Scientist: The target is a peptidylprolyl isomerase from Bilateria.

Target sequence: MGVEIETLTPGDGRTFPKKGQRVVVHYVGTLADGKVFDSSRSRGKPFKFKIGHQEVIRGWEEGVAQMSVGQRAKLICSPDYAYGSKGHPGVIPPNATLTFDVDPELC

Starting binder: ESVEEEVRRMFRRYVRGMREAEEVDENFIRFARFQLRILINYQEGNGASEETIERYKRAFLRVLREVLERFARQ

Backbone model:
């Protein structure tokens, strides 16, 4: 329950982002039916955030913290770690499990 | 489509979602912060002026405040 990490490309297994560190990623977010609801790749620019500063959903806070340098992974976020039973009208349906293909440029 | 058109489309989509919220909880706040960060990052990556970025940030936060105030009255 929570966030499941499915590795697509292994990382070094030893170098992880620290709290407060700026992380730069490309991502593609999909609903359970495969529909893309958001993508940094379609916008052509990577997404930047400081891990541990609650700038992203809980599934990302916990999932990206467990990704090592070089790792690309799918983060499979349960509703409680994403947008919950209410979702976000017009964007995320209720009780949605979200999958993010995350490809970071860790510093 | 131009960068400016994409920014406006992102902004409208995010604002619409906030205004249609049925409750305000931790996930709502995290989602709003996530969307604002996406909007800022996209503008910065495309060379938008600091003034333009602040204008969108201010508009976004104004809507968030309106939503929070609506739920505070309930």
């Amino acid at each position: 329950m929570g966030v499941e990490i499915e590795t697509l490309t292994p990382g070094d297994g030893r170098t992880f982002p620290k709290k407060g560190q700026r992380v730069v990623v490309h991502y593609v977010g999909t609903l359970a039916d495969g529909k893309v609801f958001d993508s940094s790749r379609s916008r052509g620019k990577p997404f930047k955030f400081k891990i541990g500063h609650q700038e992203v959903i809980r599934g990302w806070e916990e999932g990206v913290a467990q990704m090592s340098v070089g790792q690309r992974a799918k983060l499979i976020c349960s509703p409680d770690y994403a947008y919950g039973s209410k979702g976000h009208p017009g964007v995320i349906p209720p009780n949605a499990t979200l999958t993010f293909d995350v490809d970071p440029e860790l510093c | 489509e131009s960068v400016e058109e994409e920014v406006r489309r992102m902004f409208r989509r995010y604002v619409r979602g906030m205004r249609e919220a049925e409750e305000v909880d931790e996930n709502f706040i995290r989602f709003a912060r996530f969307q604002l960060r996406i909007l800022i990052n996209y503008q910065e990556g495309n060379g938008a002026s600091e003034e333009t970025i602040e204008r969108y940030k201010r508009a976004f936060l104004r809507v968030l405040r309106e939503v929070l105030e609506r739920f505070a009255r309930q």

Colleague: All the structures and binding outcomes here are computational predictions, and none has been measured.

Scientist: Take binder mutations E20F, in a loop, and I38W, in the second helix. What is the predicted effect on complex formation?

Colleague: The starting binder has no reliable placement, so neither old residue has known partners. Complex formation is predicted to be disfavoured. The variant cannot be placed reliably either, leaving no contacts to explain why. The start remains our reference, the design to beat.

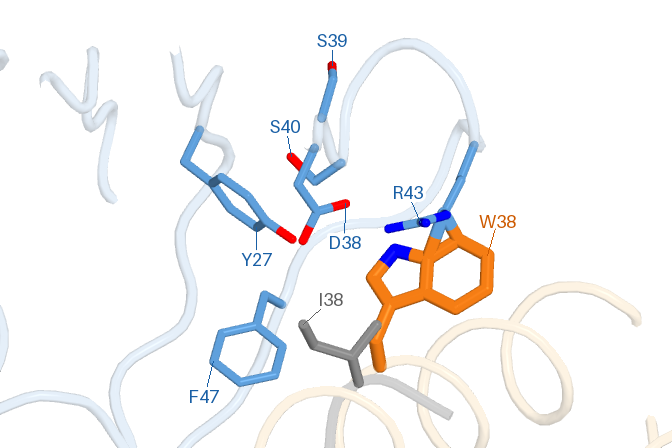
Binder mutation I38W near target Y27, D38, R43 and F47, with the old side chain gray, the new one orange and target residues blue. Here and below, any dashes link polar atoms that lie close in one sampled model; the text follows the consensus of the predictions, so the two can differ.

Scientist: True or false: with loop mutation E22S and second-helix mutations Q35M and N41F, the binder is predicted to hold less tightly.

Colleague: True. Its placement is uncertain both before and after, so no particular mutation can be blamed. The reference stays.

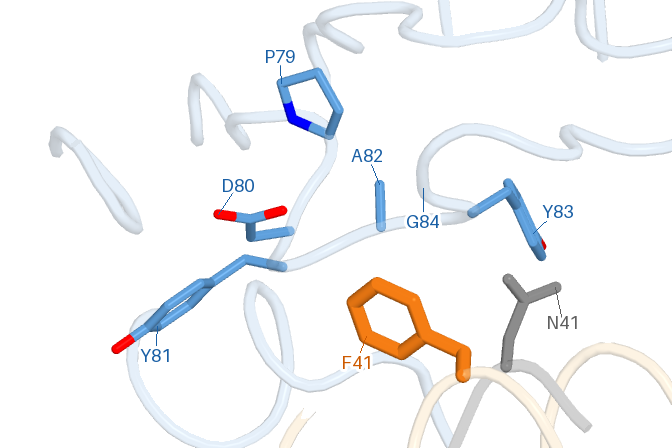
N41F near target D80, Y83 and G84, with the old binder laid onto the new pose.

Scientist: Say we put E6D into the first helix, where E6 has no established partner. Gain, loss or no real change?

Colleague: No real change is predicted. Aspartate keeps the charge on a shorter side chain and finds no lasting contact. It is not kept.

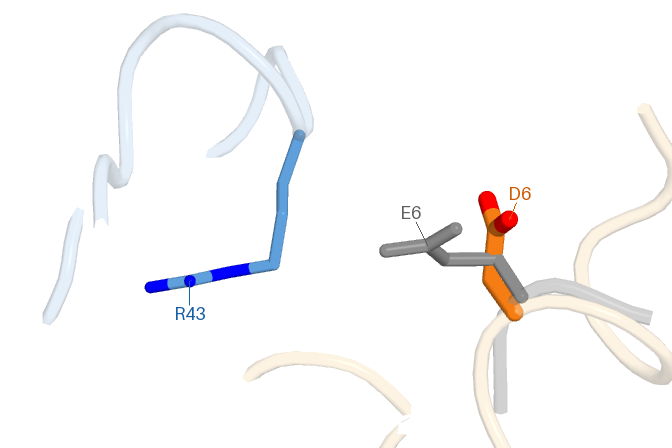
E6D with target R43.

Scientist: Does N27Y, in the second helix, sacrifice predicted binding strength? N27 has no known contacts either.

Colleague: No, predicted strength improves greatly, and this becomes the reference. Binder Y27 hydrogen-bonds to the backbone of target D80 and rests against D80, A82, Y83 and G84. Tyrosine offers a broad ring and a polar tip, which probably anchor the helix where the small asparagine cannot.

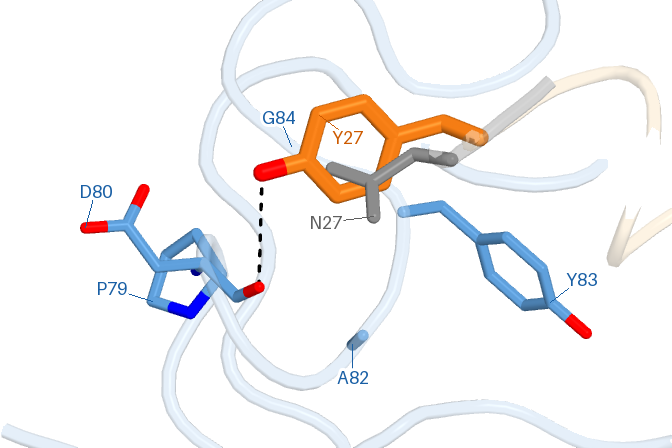
N27Y with target P79, D80, A82, Y83 and G84.

Scientist: Consider R33K and R37I on that helix. R33 hydrogen-bonds to the backbone of target H53 and Q54 and leans on E55. R37 lies against target F47 and K48 and forms a salt bridge with E55. What is the forecast?

Colleague: Complex formation is predicted to be favoured, and both are carried forward. K33 keeps only the packing with target E55, while I37 touches F47 and E55. A compact hydrophobic side chain may suit the F47 ring well enough to outweigh the lost polar bonds, though neither mutation is tested alone.

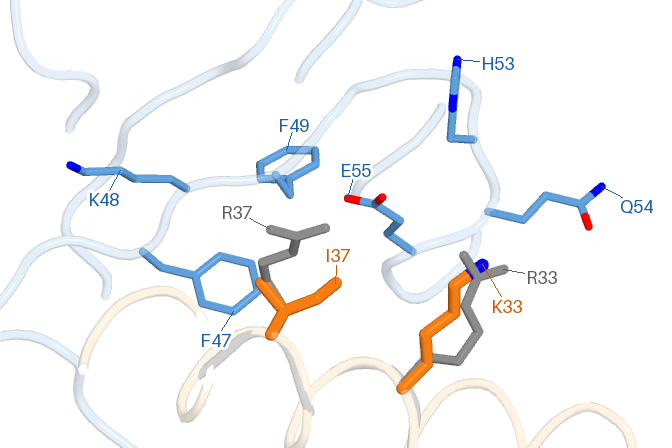
R37I and R33K with target F47, K48, H53, Q54 and E55.

Scientist: Now E22H, I37V and E44H. Binder E22 grazes target K86, I37 sits against F47 and E55, and E44, on the second helix, pairs with target R22. True or false: predicted binding weakens.

Colleague: True, by a wide margin, and the binder no longer has a dependable position. Valine offers F47 less surface, and a mostly neutral histidine is a poor partner for R22. Either could contribute. We keep the reference.

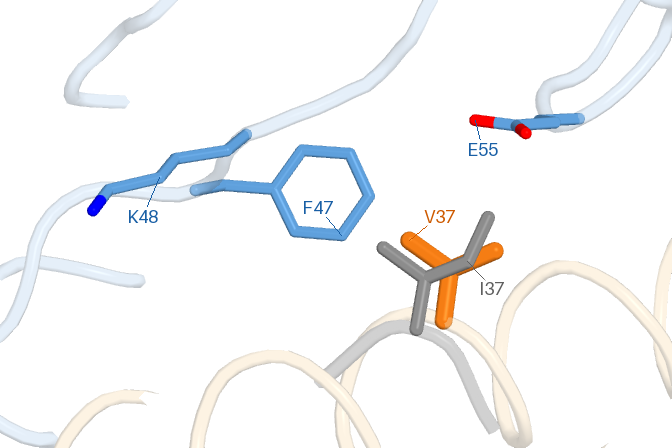
I37V with target F47, K48 and E55.

Scientist: Suppose we leave I37 and use E22V and E44F, replacing the same glutamates beside target K86 and R22. Gain, loss or neither?

Colleague: A large predicted loss, so both are dropped. Neither new residue holds a contact. Elsewhere, binder M18 reaches target H88, E23 pairs with K86, and the N46 backbone bonds to K48, but these do not compensate. Losing the salt bridge to R22 is a plausible cause.

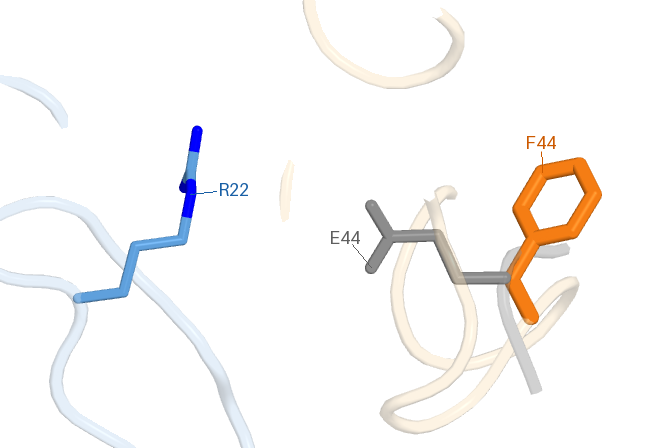
E44F with target R22.

Scientist: Do F28N, R30H and E44S, all on the second helix, cost predicted strength? F28 lies against target H88, R30 touches Q54 and bonds to the V56 backbone, and E44 has that salt bridge.

Colleague: Yes, predicted strength falls sharply, and the placement becomes unreliable. The design gives up an aromatic ring, arginine's long reach and an acidic charge together, so their shares cannot be separated. None is kept.

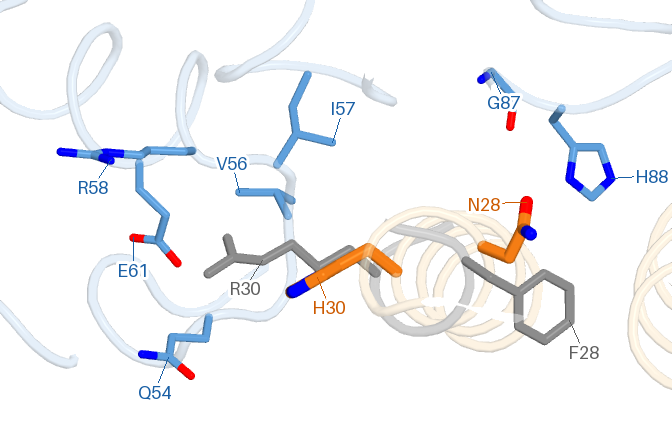
R30H and F28N with target Q54, V56, I57 and H88.

Scientist: What is predicted for E22S, I38K and G45D? Binder E22 skims target K86. On the second helix, I38 rests on target R43 and F47, and G45 just brushes K45.

Colleague: Complex formation is predicted to be favoured, giving a new reference. Binder K38 still packs against R43 and F47 and adds a salt bridge to target D38, despite the nearby positive charge of R43. Binder D45 pairs with target K48, S22 still skims K86, and R30 gains contact with target I57. The new charge pairs probably help. Lysine seems apt at 38 because its hydrocarbon stem can do some of isoleucine's packing.

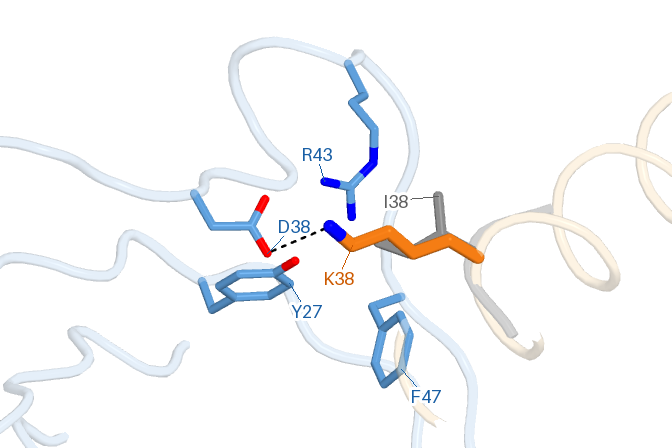
I38K with target Y27, D38, R43 and F47.

Scientist: Next, Y14F, Y27N and K33L. Binder Y14, in the first helix, touches target H88, and Y27 covers the patch around D80. In this reference, K33 bonds to the H53 and Q54 backbone and touches Q54 and E55. True or false: the predicted grip is looser.

Colleague: True, so the reference stands. F14 hardly reaches H88, N27 retains only Y83, and L33 only E55. Binder S22 gains a hydrogen bond to K86, but R30 loses its packing with Q54 and I57. Given the earlier effect of N27Y alone, undoing it likely explains part of the decline.

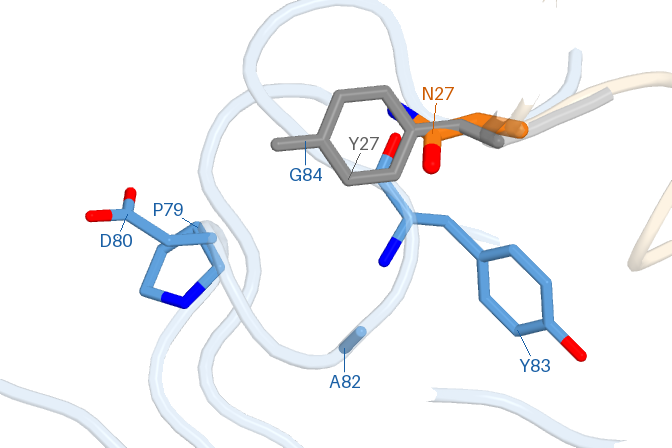
Y27N with target D80, A82, Y83 and G84.

Scientist: Say we introduce Y14V, V15T and F31Y. Binder Y14 leans on target H88, its neighbour V15 has no regular partner, and F31, in the second helix, contacts Y83, H88 and V91. Which way does binding go?

Colleague: A gain is predicted, and all three join the reference. V14 hydrogen-bonds through its backbone to H88, T15 stays uninvolved, and Y31 keeps Y83 and H88 but loses V91. A smaller residue at 14 might let the backbone approach H88, but the contacts do not clearly explain the gain.

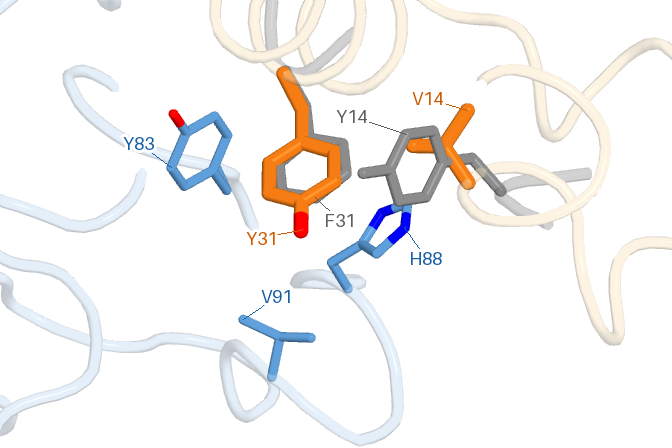
F31Y and Y14V with target Y83, H88 and V91.

Scientist: Do Y27W, K33N and D45E give up predicted strength? Binder Y27 bonds to the target D80 backbone and packs around it, K33 bonds to the Q54 backbone and touches E55, and D45 pairs with K48.

Colleague: Yes, predicted strength drops, and they are discarded. W27 retains Y83 and G84 but loses D80 and A82. N33 bonds to the E55 backbone instead, and E45 pairs with both target K45 and K48. The extra salt bridge does not rescue the design, perhaps because tryptophan lacks the hydroxyl that suits tyrosine to this patch.

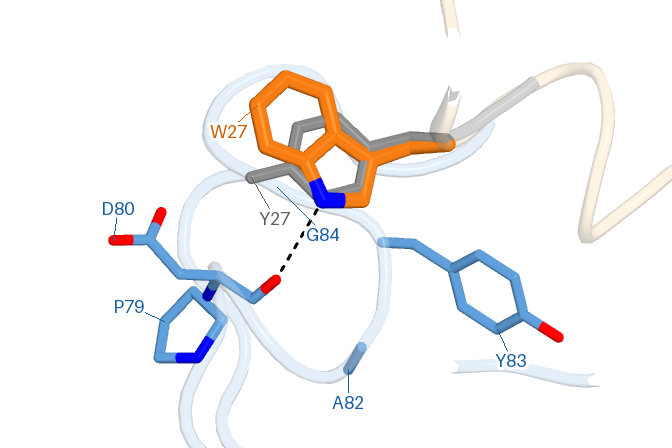
Y27W with target D80, A82, Y83 and G84.

Scientist: Predict the outcome of E23M, F34K and N41S. Binder E23, in the loop, grazes target K86. F34, midway along the second helix, nestles among target Y27, F47, V56 and W60. N41 lies against target K48 and bonds to its backbone.

Colleague: Complex formation is predicted to be strongly disfavoured, with no trustworthy placement left. Putting a charge into that hydrophobic, largely aromatic pocket is the likeliest problem, although the shorter serine may also miss K48. The reference is unchanged.

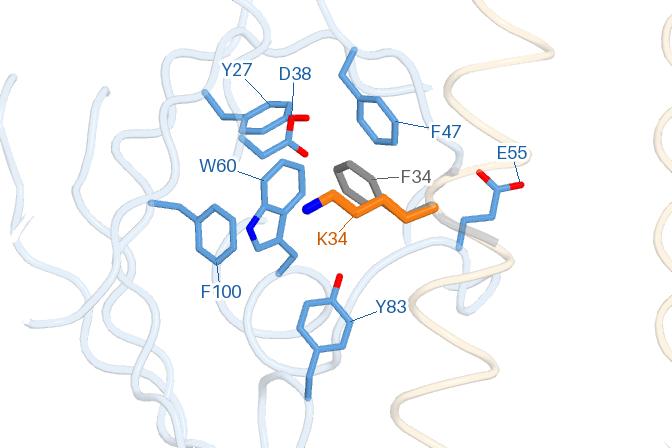
F34K near target Y27, F47 and W60, with the variant laid onto the earlier design's pose.

Scientist: Take N41D alone, altering the residue that bonds to the target K48 backbone. True or false: it is predicted to bind less tightly.

Colleague: True, and N41 stays. D41 shows the same packing and backbone bond with K48, so the contacts do not account for it. One possibility is that aspartate, though similar in shape, pays more to shed water and cannot donate a side-chain hydrogen bond as asparagine can.

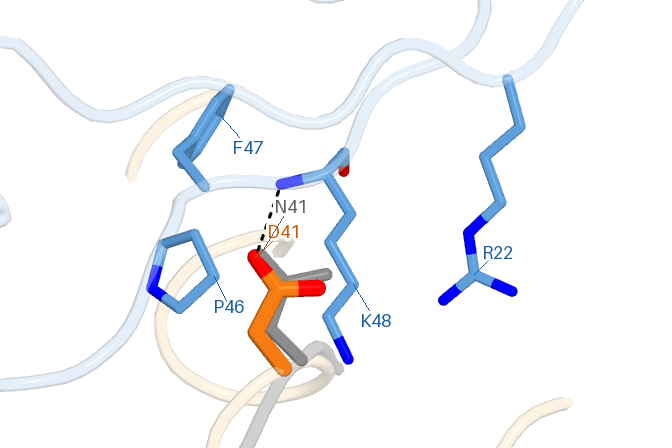
N41D with target R22, P46, F47 and K48.

Scientist: Imagine D25Y, K38R and N41L. Binder D25, in the loop, lightly touches target K86. K38 pairs with target D38 and rests on R43 and F47, while N41 holds K48. Gain, loss or little change?

Colleague: A large predicted loss, and none is adopted. The binder docks differently, with R38 against target T15, L41 against V24, and Y25 without a stable partner. Leucine's lack of a polar group or arginine's bulkier tip could have unsettled the earlier arrangement.

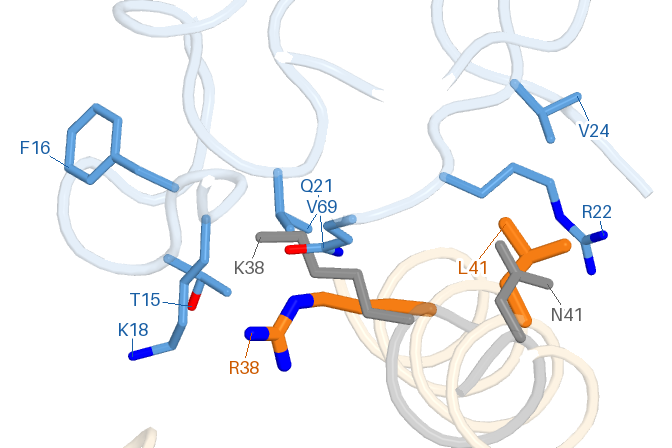
K38R and N41L near target T15 and V24, with the old binder laid onto the new pose.

Scientist: Do V3P and E6R in the first helix, plus T52E in the third, sacrifice predicted strength? None of the old residues keeps contact with the target.

Colleague: No, predicted strength is about preserved. The replacements make no lasting contacts either, which probably explains why even proline and a charge reversal are tolerated. The reference stays.

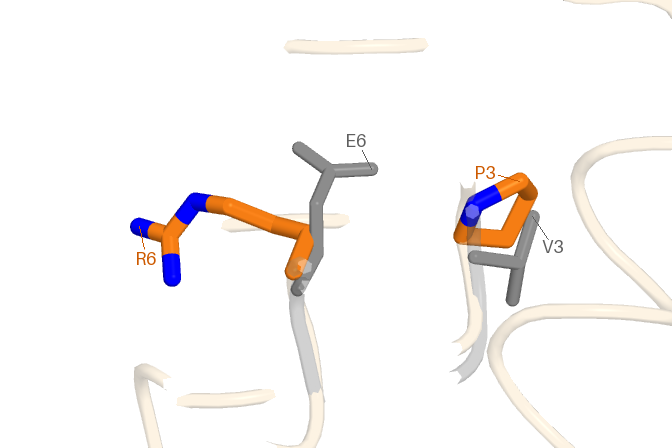
V3P and E6R, with no target residue close enough to draw.

Scientist: What is expected from E23F and N41R? Binder E23 sits at the fringe of target K86, and N41 has its backbone bond and packing with K48.

Colleague: Complex formation is predicted to be heavily disfavoured, so neither is retained. F23 packs against target K86 and P89, and binder M18 also reaches P89. R41 keeps the K48 contacts and pairs with target E55, but approaches the positively charged R22. Meanwhile, binder F34 loses target Y27 and W60. That suggests the added peripheral contacts come at the expense of the central pocket.

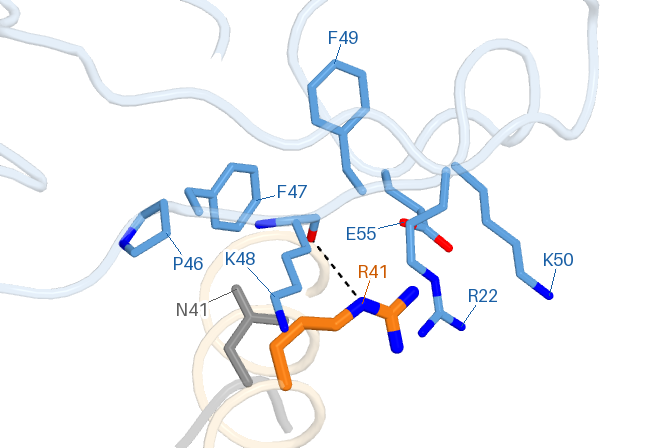
N41R with target R22, F47, K48 and E55.

Scientist: True or false: E6R alone, at that first-helix position without a partner, weakens predicted binding.

Colleague: False; predicted binding is roughly equal. R6 makes no persistent contact, and the backbone bond from binder V14 to target H88 disappears at no evident cost, hinting that it matters little. The reference stays.

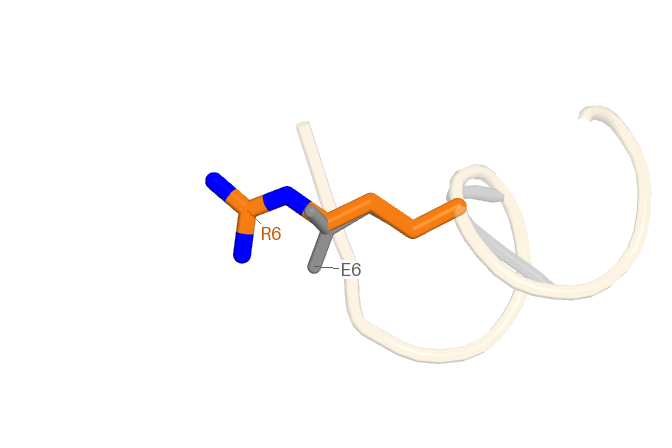
E6R, with no target residue near enough to be shown.

Scientist: Which design is best overall?

Colleague: The one carrying Y14V, V15T, E22S, N27Y, F31Y, R33K, R37I, I38K and G45D. It has a confidently modelled interface and is predicted to bind far better than the start.

Its sequence: ESVEEEVRRMFRRVTRGMREASEVDEYFIRYAKFQLIKLINYQEDNGASEETIERYKRAFLRVLREVLERFARQ

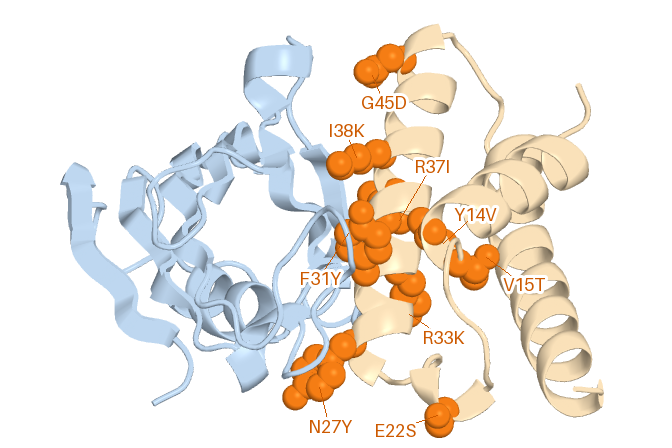
The whole final complex, with the target pale blue, the binder pale orange and side chains that differ from the start as orange spheres.

Scientist: So what does this target want from a binder?

Colleague: The predictions favour an interface carried by the binder's second helix. The clearest preference is tyrosine at 27, packing along target A82 to G84 and bonding to the D80 backbone. Binder F34 fills the hydrophobic pocket, I37 covers target F47, and aromatic residues at 28 and 31 meet target H88.

Around these, the predictions favour matched polar groups: binder R30 and K33 for the target backbone at V56 and Q54, neutral N41 for the K48 backbone, K38 for target D38, and acids at 44 and 45 for target R22 and K48. Apart from Y27 and N41, these preferences rest on modelled contacts and grouped mutations.

The predictions argue against aspartate at 41 and, less directly, against a charge at 34, bulky residues at 41, losing the acid at 44, or adding edge contacts that loosen F34. Binder positions 3, 6 and 52 appear to offer little either way.